# Nanobody edits against a Deinococcus RelE/ParE family toxin

The target was a type II toxin-antitoxin system RelE/ParE family toxin from Deinococcus.

Target sequence: MPTHTIAFDPGAQADLNKLDPTTRTQIDKALVRLASNPNLGKPLKKPLAGLYSLHAARKRYRIVYDIDTASATITVLAIGARQSGKRSDPYATTRRRA

Starting nanobody, numbered sequentially along the chain: QVQLVESGGGLVQAGGSLRLSCGASGTDVYFQVMGWYRQASGKQRELVASILLSIGTKYADSVKGRFTISRDNAKNTVYLQMNSLKPEDTAVYYCKATTRVSREPEEYWGQGTQVTVSS

This is the structural model for those sequences.
Amino acid sequence: MPTHTIAFDPGAQADLNKLDPTTRTQIDKALVRLASNPNLGKPLKKPLAGLYSLHAARKRYRIVYDIDTASATITVLAIGARQSGKRSDPYATTRRRA
Amino acid sequence: QVQLVESGGGLVQAGGSLRLSCGASGTDVYFQVMGWYRQASGKQRELVASILLSIGTKYADSVKGRFTISRDNAKNTVYLQMNSLKPEDTAVYYCKATTRVSREPEEYWGQGTQVTVSS
């Protein structure tokens, strides 16, 4: 039973729109699990301290999100394949959108 | 402008099947929740089925085992497969979609499609 609602920031909506249907289904599975257990992801370090990351789609993708306990809302900030050092990397993307 | 358009309603004999479709136009937003509600004459609108993203399904007790909600992840399209239909399923069926940008929810409703189940 979900304990949190899922919201998508505009950038995360754009990220979702770029995914092929199979990958989007795998992301959906991870998000449904997250809605029932928001602490499934790992807390991030500086400069993204306070945010969380969940692995999805056979560990190829990261879902970067925020938890607001007061409103019981998980806000998805970025979704992308892990590409360390590249502009398309979801952590770099999240920093630019912040 | 976002518009939800239902299709697939009609007249069917008891025990029959219908498949409702609801497509969104005017947006490429991926709705967090889509679903079906129904309203029989003189009654309150009630939830029939909802789907969180493409997987998290929820059903009214009266339709469990007979109706299946599903969603096409390539499109903002939700379906309701209605099997073993009964006269009490007669109603106008409405599509609903919800998007939440940050914490600001927006809800959209379709115009409704009539389902009539004859005995």
């Amino acid at each position: 039973m979900p304990t949190h609602t899922i919201a998508f920031d505009p950038g995360a909506q754009a990220d979702l729109n770029k995914l092929d249907p199979t990958t989007r289904t795998q992301i959906d599975k991870a998000l449904v699990r997250l809605a029932s257990n928001p602490n499934l992801g790992k807390p991030l370090k500086k400069p993204l301290a306070g945010l969380y990351s969940l692995h999805a789609a056979r560990k190829r993708y990261r879902i970067v999100y925020d938890i607001d306990t007061a409103s019981a809302t998980i806000t998805v900030l970025a979704i992308g394949a892990r590409q360390s050092g590249k502009r398309s990397d979801p952590y770099a993307t999240t920093r630019r959108r912040a | 402008q976002v518009q939800l358009v239902e299709s697939g309603g009609g007249l069917v004999q008891a025990g029959g099947s219908l498949r409702l479709s609801c497509g969104a136009s005017g947006t490429d937003v991926y709705f967090q929740v889509m679903g079906w509600y129904r309203q029989a004459s003189g009654k309150q609108r009630e939830l029939v089925a909802s789907i969180l993203l493409s997987i998290g399904t929820k059903y009214a007790d009266s339709v469990k085992g007979r109706f299946t909600i599903s969603r096409d992840n390539a499109k903002n399209t939700v379906y309701l497969q209605m099997n073993s239909l009964k006269p009490e399923d007669t109603a106008v069926y409405y599509c609903k979609a919800t998007t939440r940008v940050s914490r600001e929810p927006e809800e959209y409703w379709g115009q409704g499609t009539q389902v009539t189940v004859s005995s």

However plausible they seem, all structures and binding effects here were predicted, not measured.

## CDR1 and its partner loops

The first candidate combined V29L and Y30V in CDR1 with R100Y in CDR3. Val29 had grazed target Gln13, while Tyr30 lay against target Arg24 and Asp28 and hydrogen-bonded to Asp28 and Gln13. Arg100 rested on target Ala7 and paired backbones with Phe8. At first pass, the set seemed to help predicted binding, and it became the running best. Leu29 remained peripheral, Val30 kept the backbone bond to target Gln13 and nestled against Phe8 and Leu16, and Tyr100 added contact with target Thr5. Valine plausibly suited that hydrophobic patch, though the credit could not yet be divided.

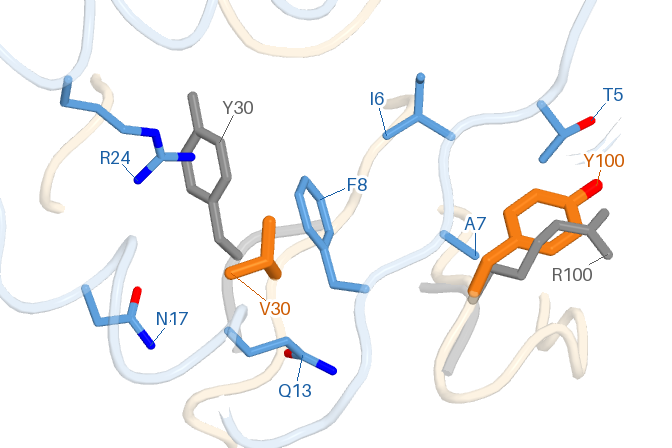
Y30V and R100Y near target Thr5, Ala7, Phe8 and Gln13, with old side chains gray, new ones orange and target residues blue. Dashes in these pictures mark polar contacts in a single prediction; the discussion ignores those that don't recur across predictions.

Next came D28N, L53V and V101P. The binder's Asp28 had a backbone hydrogen bond to target Asn17, Leu53 in CDR2 sat against target Phe8, Asp28 and Leu31, and Val101 touched target Pro10. The predicted interface was far worse than that of the running best. No reliable pose emerged. Shortening Leu53 may have left a gap, or proline may have distorted CDR3.

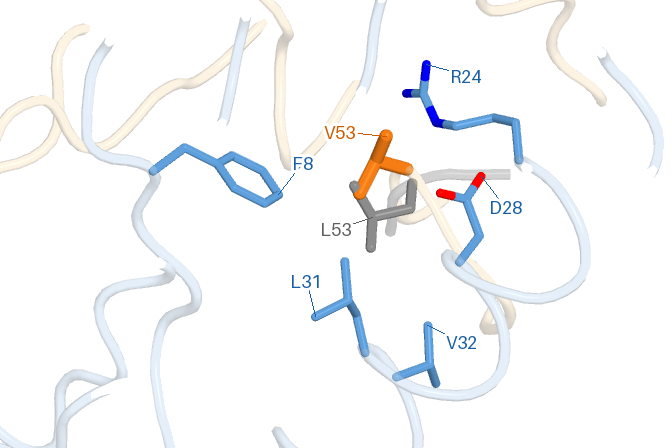
L53V laid onto the earlier pose, near target Phe8, Asp28 and Leu31.

Another candidate carried V30F, S54R and R103S. Val30 occupied the target's Phe8 and Leu16 patch, Ser54 hydrogen-bonded to target Asp28, and Arg103 formed a salt bridge with target Asp66 beside Thr73 and Thr75. This set was predicted to underperform the running best by a wide margin. It could not be placed with confidence, perhaps because it crowded two small sites while removing a charge pair.

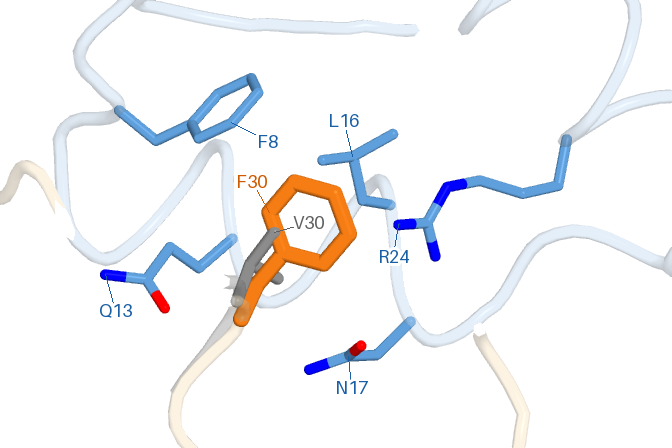
V30F laid onto the earlier pose, near target Phe8, Gln13 and Leu16.

L29W enlarged a residue that only brushed target Gln13. On its own, it seemed to hurt predicted binding. Tryptophan made no more contact than leucine had, and the binder's Val101 lost touch with target Pro10. The bulk may have shifted the loops, but the local contacts offered no clear explanation.

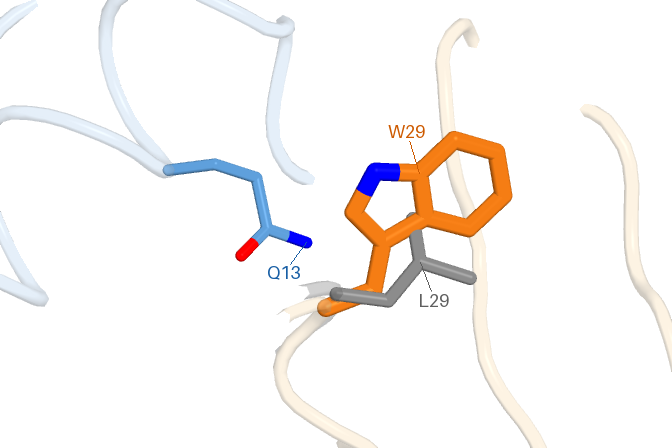
L29W beside target Gln13.

## CDR3 and CDR2 along the target's strands and helix

Y100N replaced the tyrosine that lay on target Thr5 and Ala7 and paired backbones with Phe8. The predicted interface was better than that of the running best, so the edit was carried forward. Asn100 gave up target Thr5 but kept the other contacts. Backbone pairing probably mattered more here than side-chain coverage, and a small polar group may have suited the strand's edge.

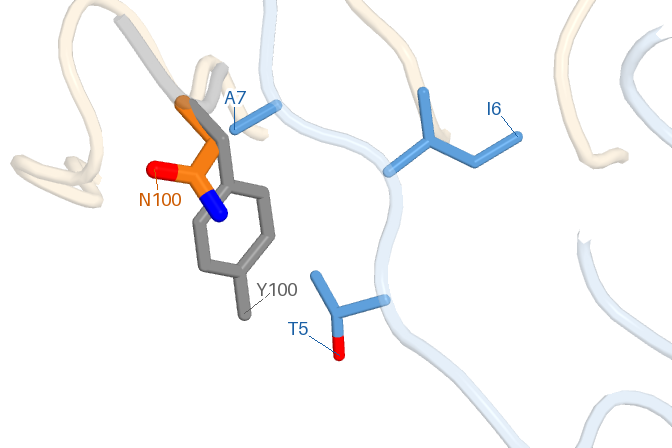
Y100N beside target Thr5, Ile6 and Ala7.

L52Y, L53D and R103V were tried together. Leu52 had touched target Ile6 and Val32, Leu53 lay on target Phe8, Asp28 and Leu31, and Arg103 was then contacting target Thr73 and pairing with Asp68. In prediction, the set fell far short of the running best. The binder adopted a different pose, with Tyr52 at target Asp66, Asp53 near target Asp9 and Arg95, and Val103 on target Asp89. A negative charge among hydrophobic residues and beside target Asp28 may have helped dislodge it.

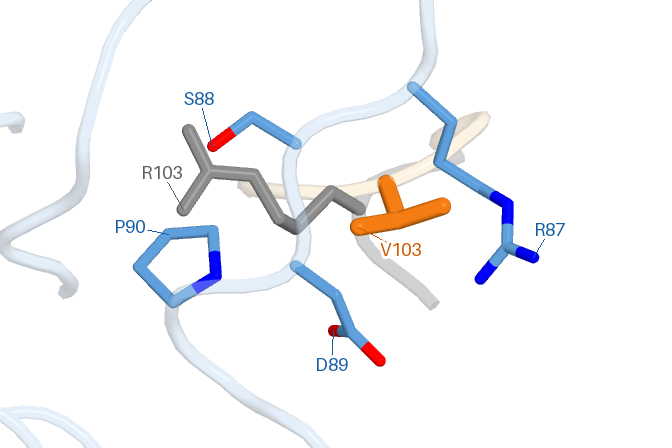
R103V with the old binder laid onto the new pose, near target Arg87, Ser88, Asp89 and Pro90.

G56L added a side chain in CDR2 where glycine had scarcely reached target Val32. It appeared to help predicted binding greatly and joined the running best. Leu56 packed against target Pro2 and Val32, and the binder's Ile55 regained contact with that valine. Leucine likely covered nonpolar surface that glycine had left exposed.

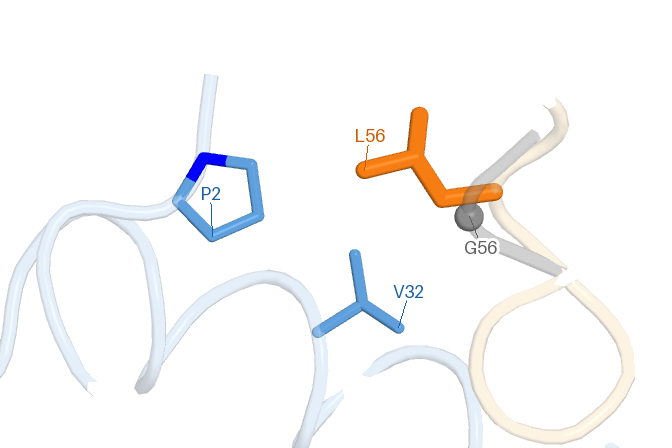
G56L beside target Pro2 and Val32.

The next candidate held V30T, S54M and S102N. Val30 contacted target Phe8, Gln13 and Leu16, Ser54 bonded to target Asp28 through both backbone and side chain, and Ser102 paired backbones with target Phe8. Its predicted interface was much poorer than that of the running best. No dependable pose was found. Threonine brought a hydroxyl to a hydrophobic patch and methionine removed one from a polar contact, either of which might have contributed.

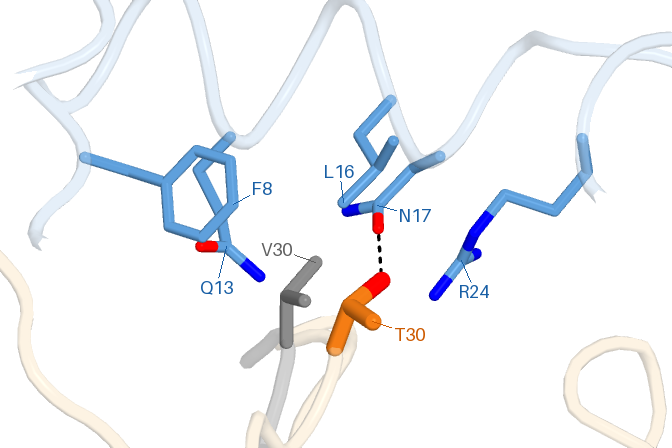
V30T near target Phe8, Gln13 and Leu16.

L52Y was then tried alone, replacing the leucine against target Val32. It was predicted to underperform the running best badly. Tyr52 still touched that valine, and the binder's Leu53 now did too, but Ser54 lost its backbone bond to target Asp28. The ring probably nudged CDR2 out of position.

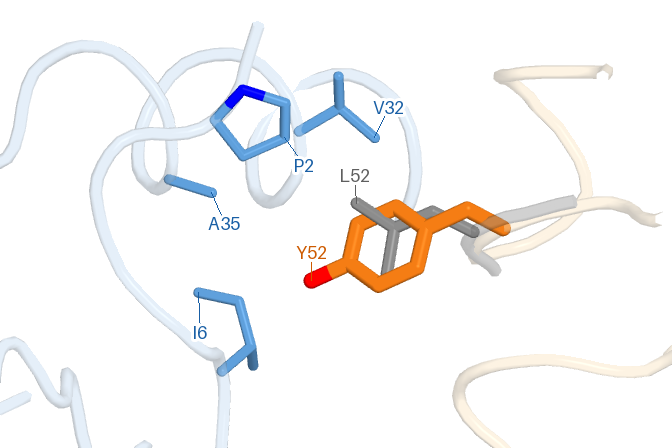
L52Y among target Pro2, Ile6, Val32 and Ala35.

## Contacts around target Asp28 and Asp66

D28S, S54I and R103N changed polar residues in all three loops. The binder's Asp28 had a backbone bond to target Asn17, Ser54 bonded to target Asp28, and Arg103 engaged target Asp66 and Thr75. The combination seemed to hurt predicted binding severely. Its placement was uncertain. Isoleucine had no hydroxyl to offer and asparagine had neither arginine's reach nor its charge, so two anchors may have gone at once.

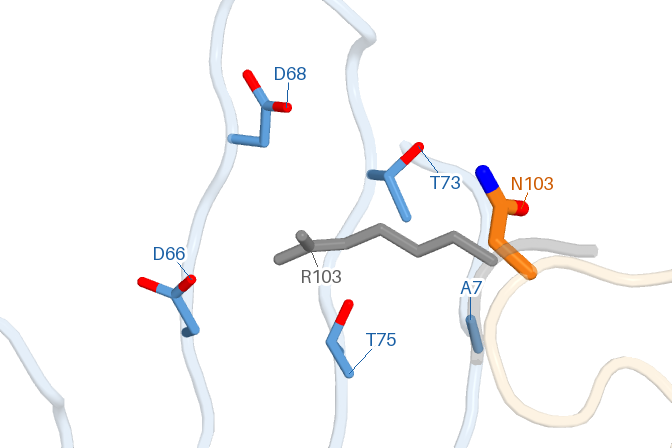
R103N near target Asp66, Asp68, Thr73 and Thr75.

L29N, L53K and R103H followed. Leu29 skimmed target Gln13, Leu53 rested on target Asp28 and Leu31, and Arg103 held its salt bridge to target Asp66. The modelled interface came out far below that of the running best. There was no trustworthy pose to inspect. Lysine may have been unwelcome beside target Leu31 despite the nearby aspartate, and the shorter, mostly neutral histidine was unlikely to preserve the salt bridge.

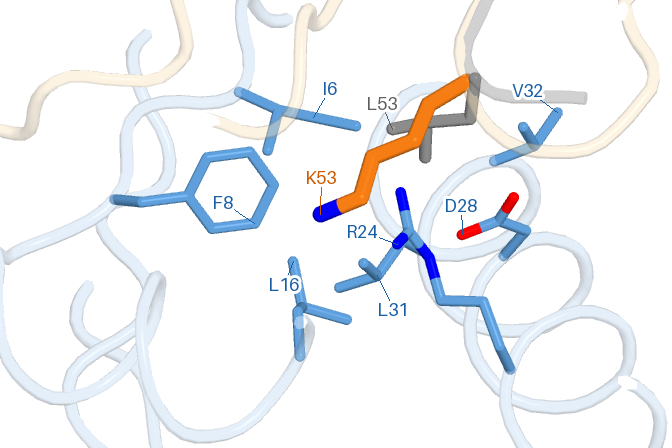
L53K laid onto the earlier pose, near target Phe8, Asp28, Leu31 and Val32.

S54R, N100Q and R103K altered the residues bonded, respectively, to target Asp28, to the Phe8 backbone, and to Asp66 and Thr75. Against the running best, the set was predicted to do far worse. It yielded no convincing pose, although the last two edits were conservative. Arginine may have been too large for the serine's place, and lysine may not have reproduced the hydrogen bonds of Arg103.

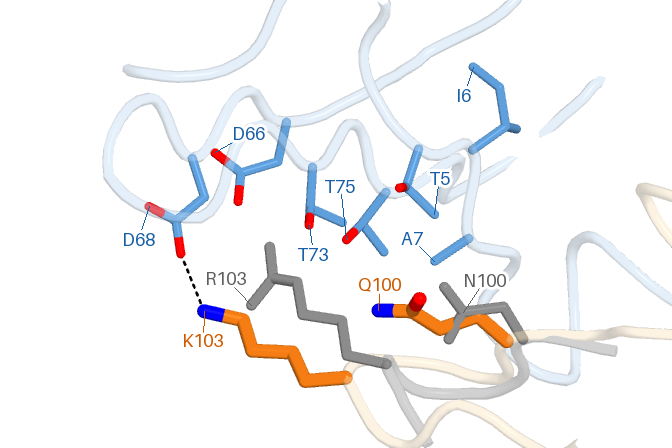
N100Q and R103K near target Ala7, Asp66 and Thr75.

## CDR1 and CDR2 on the helical face

V30Y restored the starting residue where valine contacted target Phe8, Gln13 and Leu16. The reversal seemed to hurt predicted binding. Tyr30 reached target Arg24 and hydrogen-bonded to target Asp28 again, but left Phe8. The binder's Arg71 also no longer sat close to the like-charged target Arg24, yet these apparent gains did not compensate. A compact hydrophobic fit was probably worth more, which suggested that Y30V had contributed to the first candidate's gain.

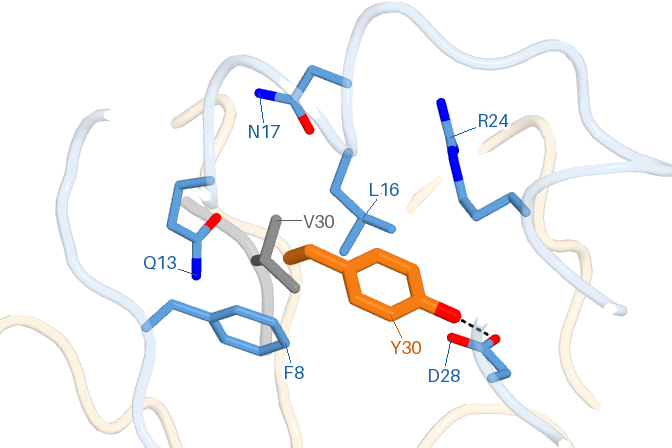
V30Y near target Phe8, Leu16, Arg24 and Asp28.

I55Q replaced an isoleucine lying across target Asp28, Lys29 and Val32. The predicted interface was far weaker than that of the running best. This edit alone left the binder without a credible pose. Despite the charged neighbors, the site probably needed nonpolar packing against the target's valine and the carbon chain of its lysine.

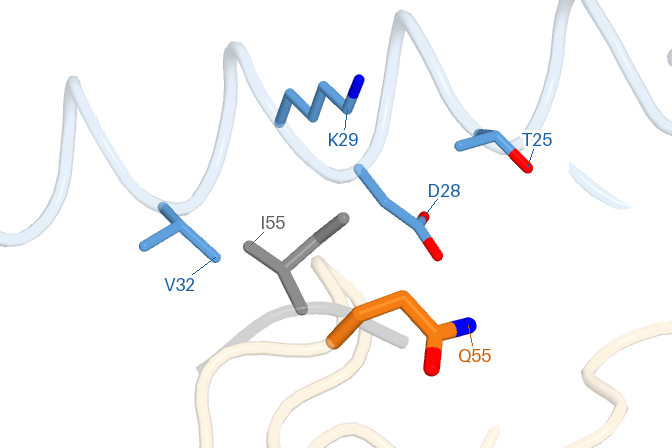
I55Q laid onto the earlier pose, near target Thr25, Asp28, Lys29 and Val32.

## CDR3 at the strand edge

One candidate combined Q32T, N100V and R103K. Gln32 in CDR1 lightly touched target Ile6 and Phe8, Asn100 lay on target Ala7 and bonded to the Phe8 backbone, and Arg103 reached target Asp66 and Thr75. The set was predicted to trail the running best by a large margin. Its pose was unresolved. R103K had now appeared in two such sets, which cast suspicion on lysine without isolating it.

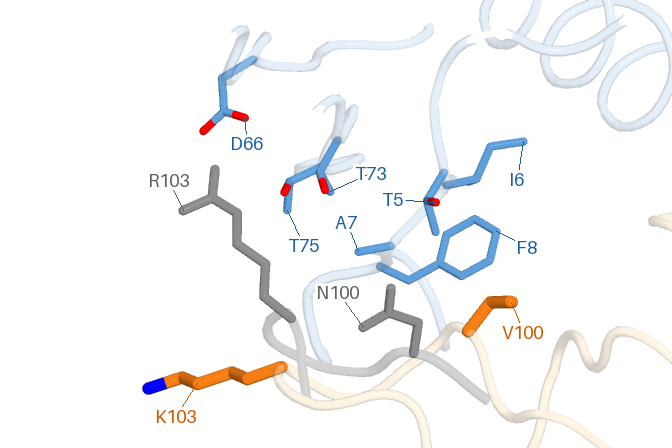
N100V and R103K laid onto the earlier pose, near target Ala7, Phe8, Asp66 and Thr75.

N100L put a nonpolar side chain of similar size in place of the asparagine at target Ala7 and Phe8. It appeared to hurt predicted binding. Leu100 kept the backbone pairing and added target Thr5, and the binder's Gln32 and Leu53 gained contacts, but Arg103 lost its hydrogen bond to target Thr75. As with tyrosine, reaching Thr5 brought no net benefit, consistent with a preference for a small polar residue.

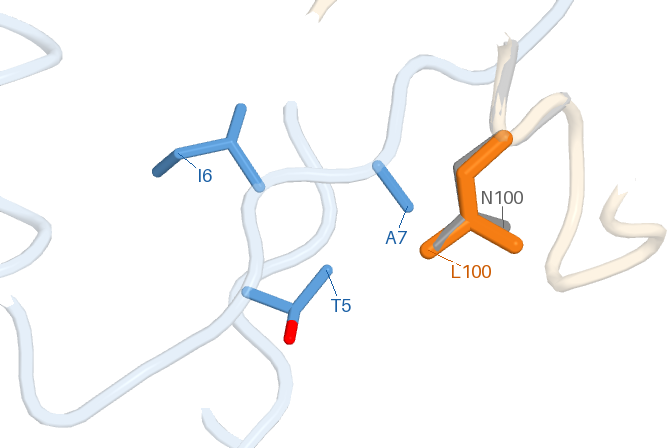
N100L beside target Thr5, Ile6 and Ala7.

S102R changed a serine that paired backbones with target Phe8. The predicted interface was about equal to that of the running best, and the edit was not kept. Arg102 preserved the pairing and touched target Pro10, while Arg103 picked up target Thr73. This position likely worked mainly through its backbone.

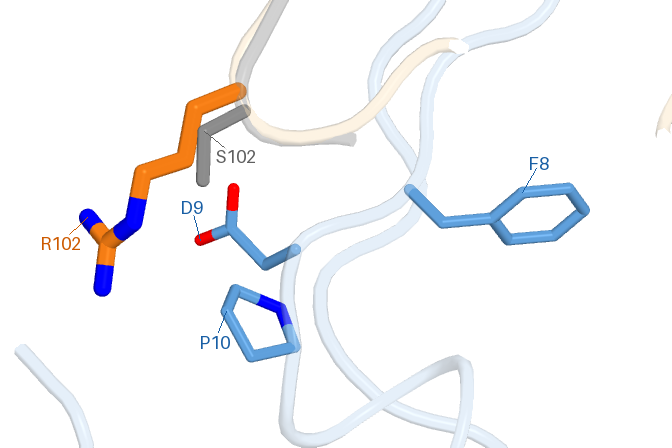
S102R near target Phe8, Asp9 and Pro10.

## What the target wants from a binder

The best design overall carried V29L, Y30V, G56L and R100N. It was predicted to bind far better than the starting nanobody, with a confidently modelled interface.

Final sequence: QVQLVESGGGLVQAGGSLRLSCGASGTDLVFQVMGWYRQASGKQRELVASILLSILTKYADSVKGRFTISRDNAKNTVYLQMNSLKPEDTAVYYCKATTNVSREPEEYWGQGTQVTVSS

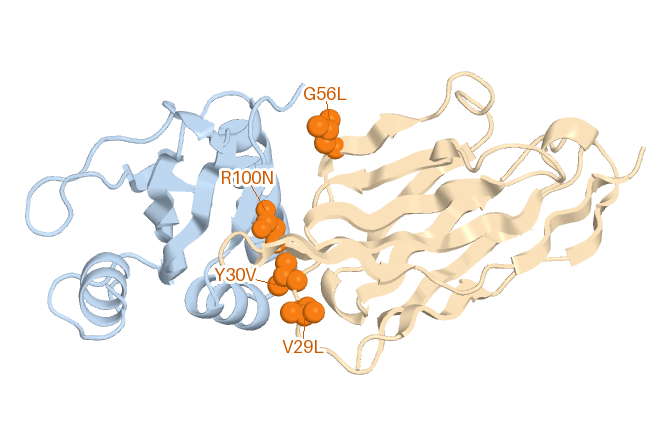
The whole final complex, with the target pale blue, the binder pale orange and side chains that differ from the start as orange spheres.

On the helical face, the predictions favored well-fitted aliphatic side chains. The binder's Val30 sat on target Phe8 and Leu16, while Leu52, Leu53, Ile55 and Leu56 covered the area around target Leu31 and Val32, extending to Pro2. Filling the space at position 56 gave the largest predicted gain. Within this region, the binder's Ser54 and framework Asn73 supplied hydrogen bonds to target Asp28.

Along the strands, the predictions favored backbone pairing with target Phe8 through binder positions 100 and 102. Asparagine did best at 100, while 102 accepted serine or arginine. Arg103 added a salt bridge to target Asp66 and a hydrogen bond to Thr75.

Single edits argued against bulky aromatics at binder positions 29, 30 and 52, glutamine at 55, and tyrosine or leucine at 100. Every candidate that altered Leu53, Ser54 or Arg103 was predicted to be far worse, so keeping them looked prudent, although none was changed alone. Throughout, the predictions favored a close fit with intact hydrogen bonds over simply adding contacts.